Client: The target is a nuclear transport factor 2 family protein from Algoriphagus: MSMTEKEQILICEAKFLRAMASGDLALLDSLLDSRLVFHIPSGQFMTKEMDLENFRSVPMKMHQISSEEPIISVFEGVSIVSVVVHLNAEYSGKPVQGKFRHIRIWKKSRENAWKVIGGSGIMLQ

The starting nanobody is: QVQLQESGGGLVQAGGSLRLSCTYSGQTSSINWMGWFRQAPGKERETVATINRSGSIAQYADAVKGRFTISRDNAKDTVYLEMNSLKPEDTAVYYCASIVYFGGFLLSENWGQGTQVTVSS

Predicted structure:
């Protein structure tokens, strides 16, 4: 049985959420393309280096991070994921809870590994 | 909440220099990024420069690279923008912002009221 690209992306999405929840920098580094572009609503670009530095230096404790069923559009070697993510965390000693819509763009590398190359996220409530 | 106050704007001749300051207060322990943004009349607000909590990572818009320097002094709760070799196209209202961002989650965003920079030809 061979996995479809959609099935591969579901595995990658689960790895990505697990890496964020555990602060696993090595796993995050392996899932992020060096030329990653991510926008936040202020218009600022967030690069791979900035994202990894946030995980390294930010005093956040993840209690729970989970996703609803993602919408996945597969193009050969590229996949676009739209997903609602639920966050329950503690940031600098204060509770943070939220519901966010993320778009993530995955591209298959020459080594047949999927890497995030772009995305954006907004708070829903 | 985080409160932000910009200062240091003014009128300057092309080729001149200015230093903007942004003092922040309130719930500042959670801020992981500070930035300077600008908005010229009739244009969208754009990023000028951003800097992380430790000051180890700074990013600049292409239009200001080599001319502007962002820095921060956490002991004084202040972020600076050193602007050199100013051009008329740098004329804008400059805003300071604090950002709490983590792993694709924008948790908070606070803006100052802005300071005018006018560069005459």
């Amino acid at each position: 049985m061979s996995m479809t690209e959609k099935e591969q992306i579901l595995i990658c999405e689960a790895k990505f959420l697990r890496a964020m929840a555990s602060g696993d920098l090595a796993l995050l580094d392996s899932l992020l393309d060096s030329r990653l572009v991510f926008h936040i609503p202020s218009g600022q670009f967030m690069t791979k280096e900035m994202d990894l530095e946030n995980f390294r230096s930010v005093p956040m404790k993840m209690h729970q991070i989970s996703s609803e069923e993602p919408i996945i559009s597969v193009f050969e070697g590229v996949s676009i994921v739209s997903v609602v993510v639920h966050l329950n965390a503690e940031y600098s000693g204060k509770p943070v809870q939220g519901k966010f819509r993320h778009i993530r763009i995955w591209k298959k590398s020459r080594e047949n590994a999927w890497k995030v190359i772009g995305g954006s996220g907004i708070m829903l409530q | 909440q985080v409160q932000l106050q910009e200062s240091g704007g003014g009128l300057v001749q092309a080729g001149g220099s200015l230093r903007l300051s942004c003092t922040y207060s309130g719930q500042t322990s959670s801020i992981n990024w500070m930035g300077w943004f600008r908005q010229a009349p009739g244009k969208e607000r754009e990023t000028v420069a951003t800097i992380n909590r430790s000051g180890s990572i700074a990013q600049y818009a292409d239009a200001v690279k080599g001319r502007f320097t962002i820095s921060r002094d956490n002991a004084k709760d202040t972020v600076y923008l050193e602007m050199n070799s100013l051009k008329p196209e740098d004329t804008a209202v400059y805003y300071c912002a604090s950002i709490v961002y983590f792993g694709g989650f924008l948790l908070s965003e606070n803006w100052g009221q802005g300071t005018q920079v006018t560069v005459s030809s």

Where do they meet?

Consultant: Numbering each chain sequentially, the binder's CDR3 lies against hydrophobic target residues including M20, F38, I40, F55 and F100. CDR1 and CDR2 reach target Q44, M50, N54 and Y91. Every structure and outcome here is a computed prediction, not a laboratory measurement.

Client: The first trial makes binder substitutions Q27Y, T50Q and G103D. Q27 grazes target K94, T50 hydrogen-bonds to target Q44, and G103 sits near target M20 and D51. Does affinity go up or down?

Consultant: Down, by prediction, with no reliable pose. Aspartate may repel target D51, but the substitutions cannot be separated.

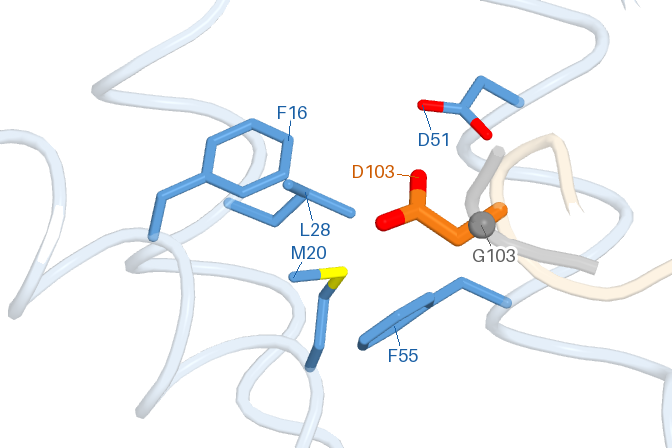
G103D near target M20, D51 and F55, with the old side chain gray, the new orange and target residues blue. Dashes in these pictures mark polar contacts in a single prediction; the text goes by what most predictions agree on, which may be fewer bonds.

Client: Back on the starting design, are S30G and F102V bad news? S30 contacts target Y91; F102 rests against target N54, F55, V58, M60 and M62.

Consultant: No, good news for predicted binding, and both carry forward. V102 keeps those neighbours except M62, while G30 lies loosely near target V58. Glycine may let CDR1 resettle.

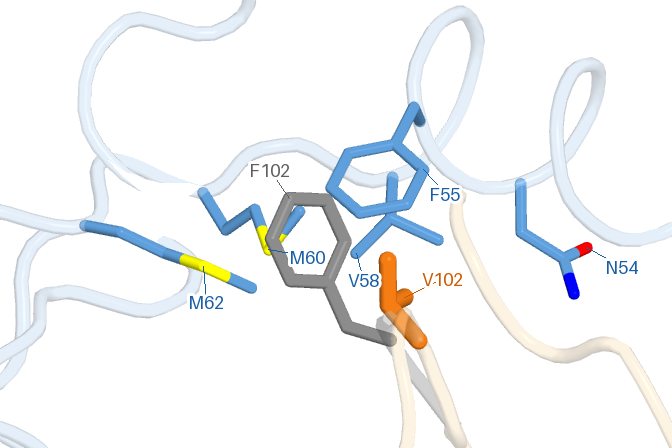
F102V beside target F55, V58, M60 and M62.

Client: Do R53N, G104S and F105L tighten or loosen the complex? R53 hydrogen-bonds to target S57, G104's backbone to target H102, and F105 nestles among target M20, L87 and F100.

Consultant: They greatly loosen the modelled complex, leaving no dependable pose. Leucine may underfill that hydrophobic pocket.

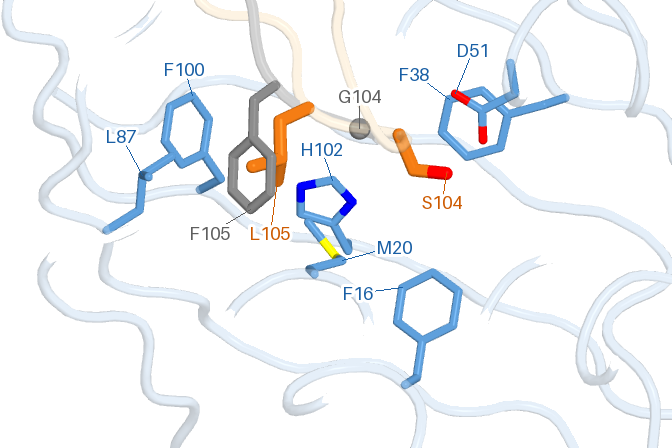
F105L and G104S near target M20, D51, F100 and H102.

Client: Do V102W, G104S and F105M damage the interface? V102 touches target N54, F55, V58 and M60; G104 and F105 sit as before.

Consultant: No, predicted binding benefits greatly, making this the best design so far. W102 extends to target M20 and M62, which M105 vacates while keeping target F100 and H102. S104 meets target F38, and its backbone bonds to target D51. Tryptophan plausibly takes over space that F105 filled.

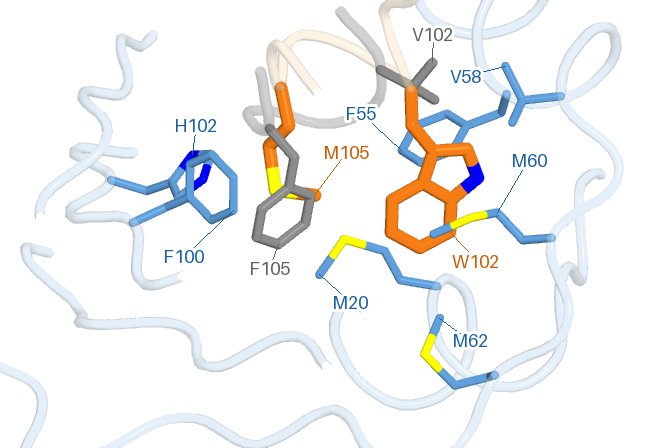
V102W and F105M among target M20, F55, M62 and F100.

Client: Do S29A, S108D and E109Q hurt or help? S29 hydrogen-bonds to target S92, S108 brushes target Y91, and E109 now lacks a steady partner.

Consultant: They help, in the prediction, and join the best design so far. D108 hydrogen-bonds to target Y91 and forms a salt bridge with target K94, the likeliest reason, though it is not isolated.

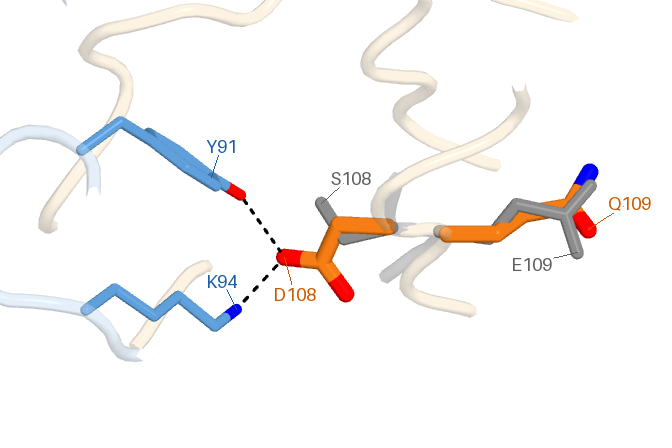
S108D and E109Q with target Y91 and K94.

Client: Which way do Y101D and G103L push affinity? Y101 lies against target I40, M46 and N54 and hydrogen-bonds to target Q44; G103's backbone bonds to target N54.

Consultant: Sharply down, as computed. D101 retains only target I40, and L103 meets target M20, L28 and F55 without the backbone bond. Aspartate probably cannot replace the ring's broad surface.

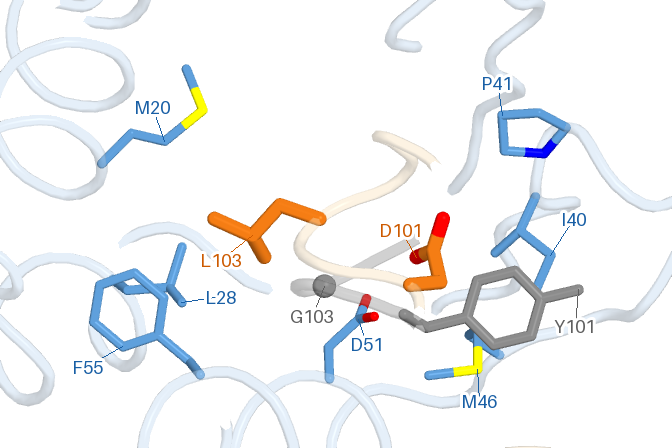
Y101D and G103L near target M20, I40, M46 and F55.

Client: Are N32D, W102E and S104G bad news? N32 bonds to target S57, W102 fills the pocket around target F55, and S104 contacts target F38 and D51.

Consultant: Yes, very bad for predicted binding, and no convincing pose emerges. Burying a charge in that greasy pocket is probably costly.

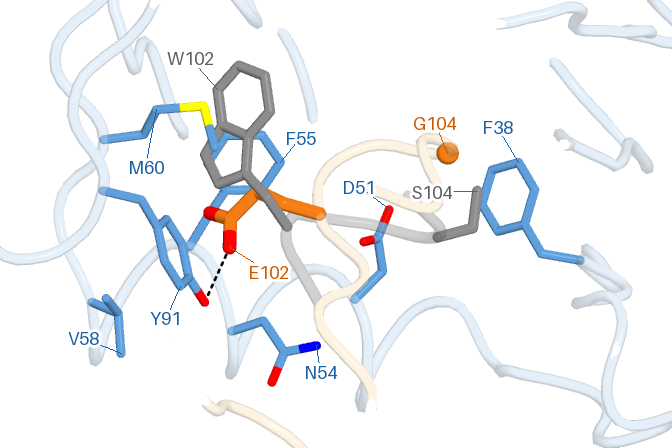
W102E and S104G near target F38, D51, F55 and M60.

Client: Do Q59W and G103K tighten or loosen things? Q59 holds target F45, and G103 bonds to target N54.

Consultant: The modelled complex loosens markedly. The binder shifts, W59 meets target Q44, and K103 pairs with target D51. That salt bridge apparently cannot repay the disruption, which includes lost CDR1 hydrogen bonds.

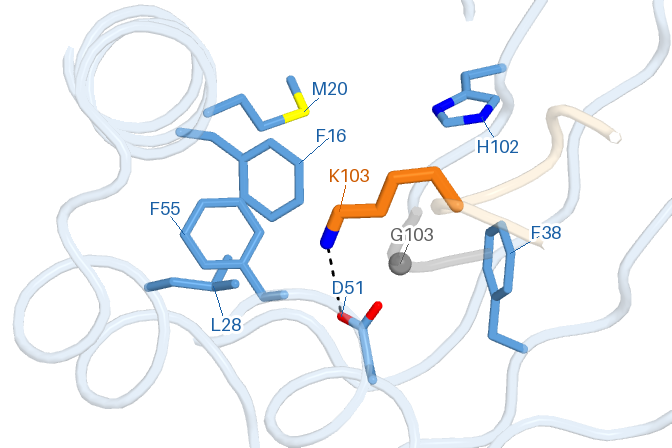
G103K among target M20, D51 and F55.

Client: Do I57T and S104G do damage? I57 touches target M50; S104 engages target F38 and D51.

Consultant: Yes, predicted binding suffers. T57 still reaches target M50, but G104 loses the F38 contact and D51 bond, and binder W102 loses some packing. Serine may help seat the loop.

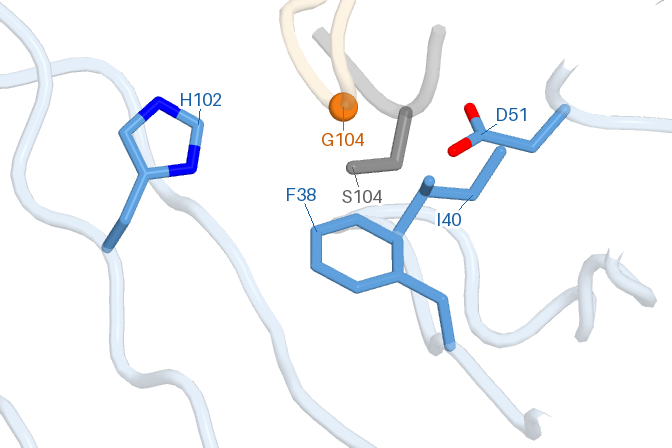
S104G beside target F38, D51 and H102.

Client: Do V100L, G103E and L106V help or hurt? V100 touches target V58 and Y91, G103 bonds to target N54, and L106 skims target F100 and M123.

Consultant: They hurt badly, in the model. L100 loses target V58, V106 meets target I40, and E103 approaches target D51, suggesting charge repulsion.

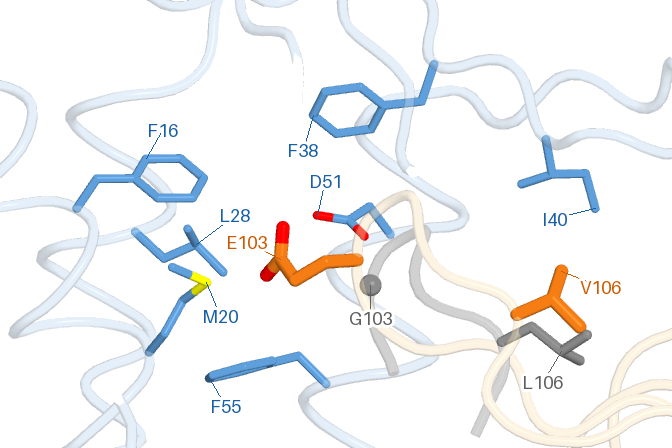
G103E and L106V near target M20, I40 and D51.

Client: Does affinity rise or fall with G30S, Y101F and M105L? G30 grazes target V58, Y101 bonds to target Q44, and M105 contacts target F100 and H102.

Consultant: Predicted affinity falls steeply. S30 meets target Y91, F101 keeps only target I40, and L105 moves to target L87, V96 and M123. The missing hydroxyl and leucine's branching may both matter.

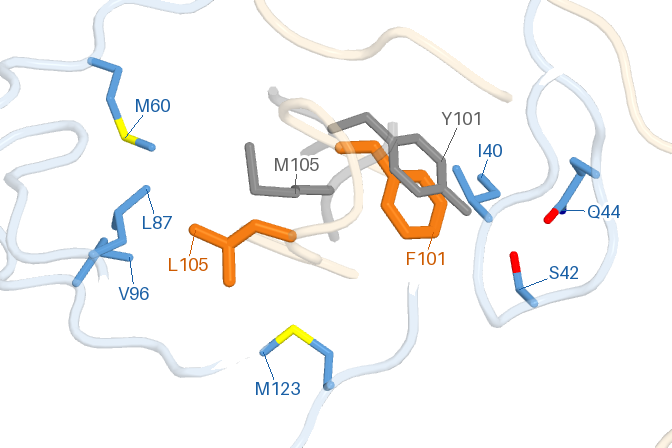
Y101F and M105L with target I40, Q44, L87 and V96.

Client: Are Y101S, L106F and D108V bad news? Y101 spans target I40, Q44 and M46, L106 brushes target M123, and D108 holds target Y91 and K94.

Consultant: Yes, predicted binding is far worse, with no trustworthy pose. Removing both the ring and the salt bridge may explain it.

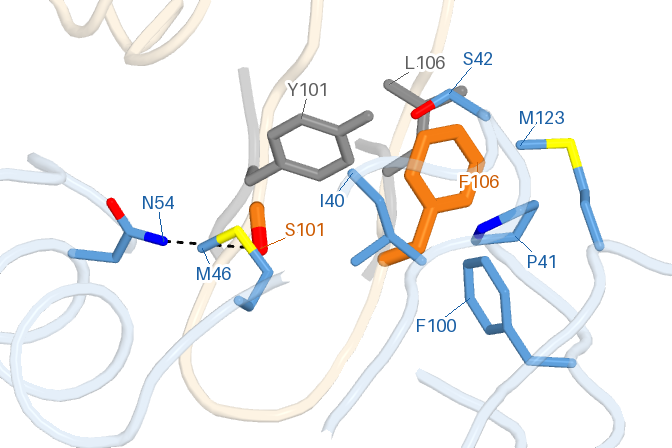
Y101S and L106F near target I40, M46, F100 and M123.

Client: Is the complex tighter or looser with N32S and G103R? N32 and G103 hydrogen-bond to target S57 and N54, respectively.

Consultant: Much looser, as modelled. S32 bonds to target N54 and R103 pairs with target D51, but binder W33, T47 and T50 lose hydrogen bonds. Accommodating arginine may strain the wider interface.

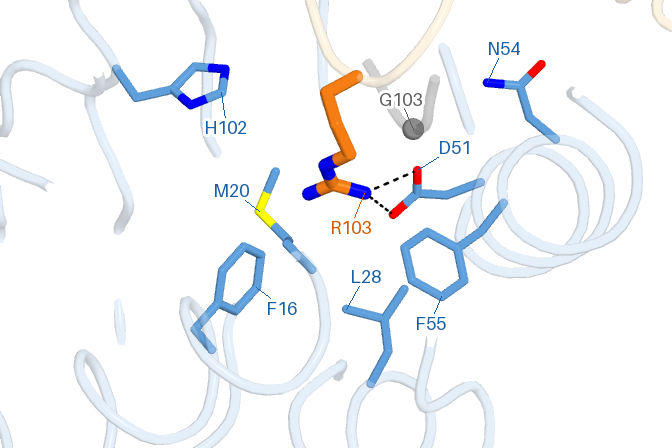
G103R among target F16, M20 and D51.

Client: Do Y101T and G103K harm the interface? Both original residues contact target N54, and Y101 also covers target I40, Q44 and M46.

Consultant: Yes, expected binding suffers severely. T101 bonds to target N54 but loses target Q44 and M46, while K103 pairs with target D51. Again, new polar contacts seem poor compensation for the original fit.

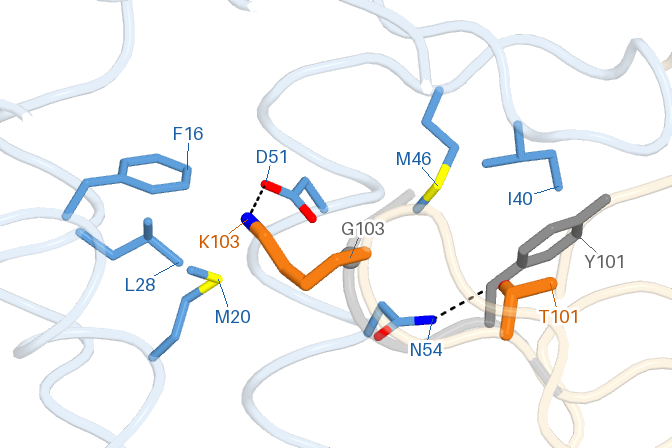
Y101T and G103K near target I40, M46, D51 and N54.

Client: Do A29S, G30S and V100I hurt or help? A29 lightly touches target S92, G30 skims target V58, and V100 contacts target V58 and Y91.

Consultant: Neither; predicted binding is about the same, so the best design so far stands. Both serines bond to target S92, and I100 keeps valine's partners. The new bonds may merely replace bonds to water.

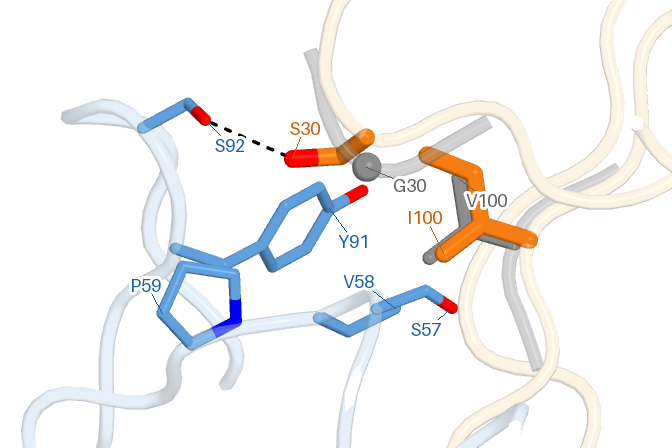
G30S and V100I beside target V58, Y91 and S92.

Client: Do N32S, I57V and L107F raise or lower affinity? N32 bonds to target S57, I57 touches target M50, and L107 rests on target M60 and V96.

Consultant: They lower predicted affinity greatly. The pose changes, S32 and V57 largely disengage, and F107 lands on target F38, I40 and N54. The ring may not fit leucine's place.

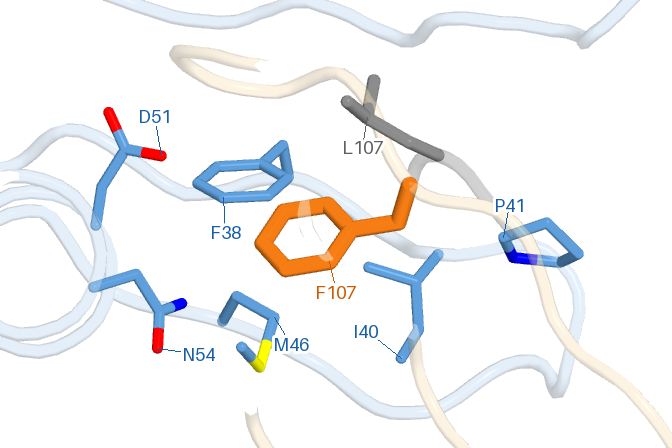
L107F, with the old binder overlaid on the new pose, near target F38, I40 and N54.

Client: Are S104I and D108S bad news? S104 contacts target F38 and D51; D108 holds target Y91 and K94.

Consultant: Yes, very bad, by prediction. The binder shifts, I104 spreads across target F38, I40, F100 and M123, and S108 lacks the salt bridge. Isoleucine's bulk may displace the loop.

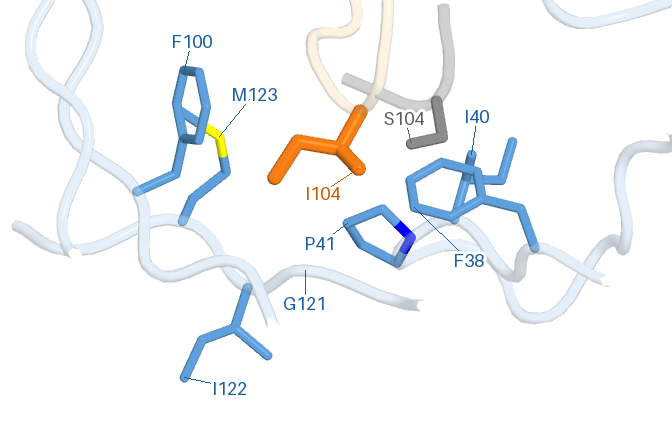
S104I against target F38, I40, F100 and M123.

Client: Do R53Q, M105L and N110Y tighten or loosen the complex? R53 and N110 only graze target S57 and K94, respectively; M105 lies against target F100 and H102.

Consultant: The modelled complex loosens greatly, with no settled pose to explain why. Leucine at 105 is a suspect, since every trial containing it fares badly.

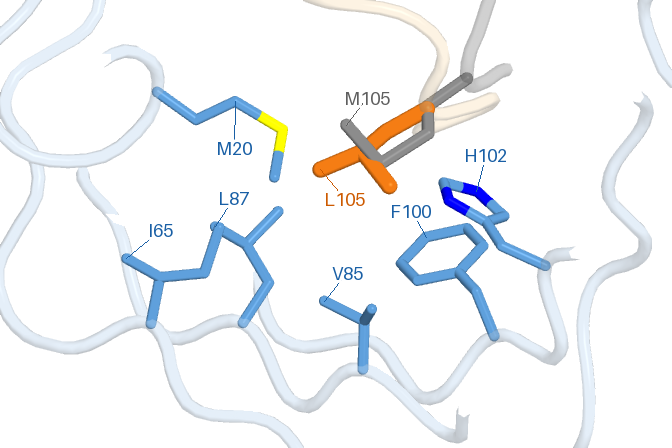
M105L near target L87, F100 and H102.

Client: Which design is best overall?

Consultant: The one carrying S29A, S30G, F102W, G104S, F105M, S108D and E109Q, with a confidently modelled interface and far better predicted binding than the start: QVQLQESGGGLVQAGGSLRLSCTYSGQTAGINWMGWFRQAPGKERETVATINRSGSIAQYADAVKGRFTISRDNAKDTVYLEMNSLKPEDTAVYYCASIVYWGSMLLDQNWGQGTQVTVSS

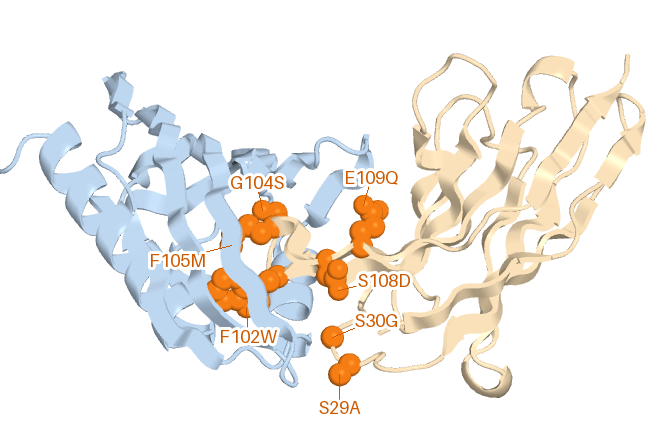
The final complex, with the target pale blue, the binder pale orange and side chains differing from the start as orange spheres.

Client: What does this target want from a binder?

Consultant: The predictions favor a closely fitted CDR3, though grouped substitutions make individual credit an inference. They favor tryptophan at binder 102 in the pocket around target M20, F55 and M62, alongside flexible methionine at 105. They also favor tyrosine at 101 bonding to target Q44, glycine at 103, small serine at 104, leucine at 107 and aspartate at 108 facing target K94. Binder N32, W33, T47, T50 and Q59 supply supporting hydrogen bonds, while 29, 30 and 100 tolerate some conservative changes.

They argue against replacing binder Y101, a charge at 102, bulk at 104 or 107, and leucine at 105. Every side chain tried at 103 accompanies weaker predicted binding, even with a salt bridge, so preserving the loop's fit appears to matter more than adding contacts.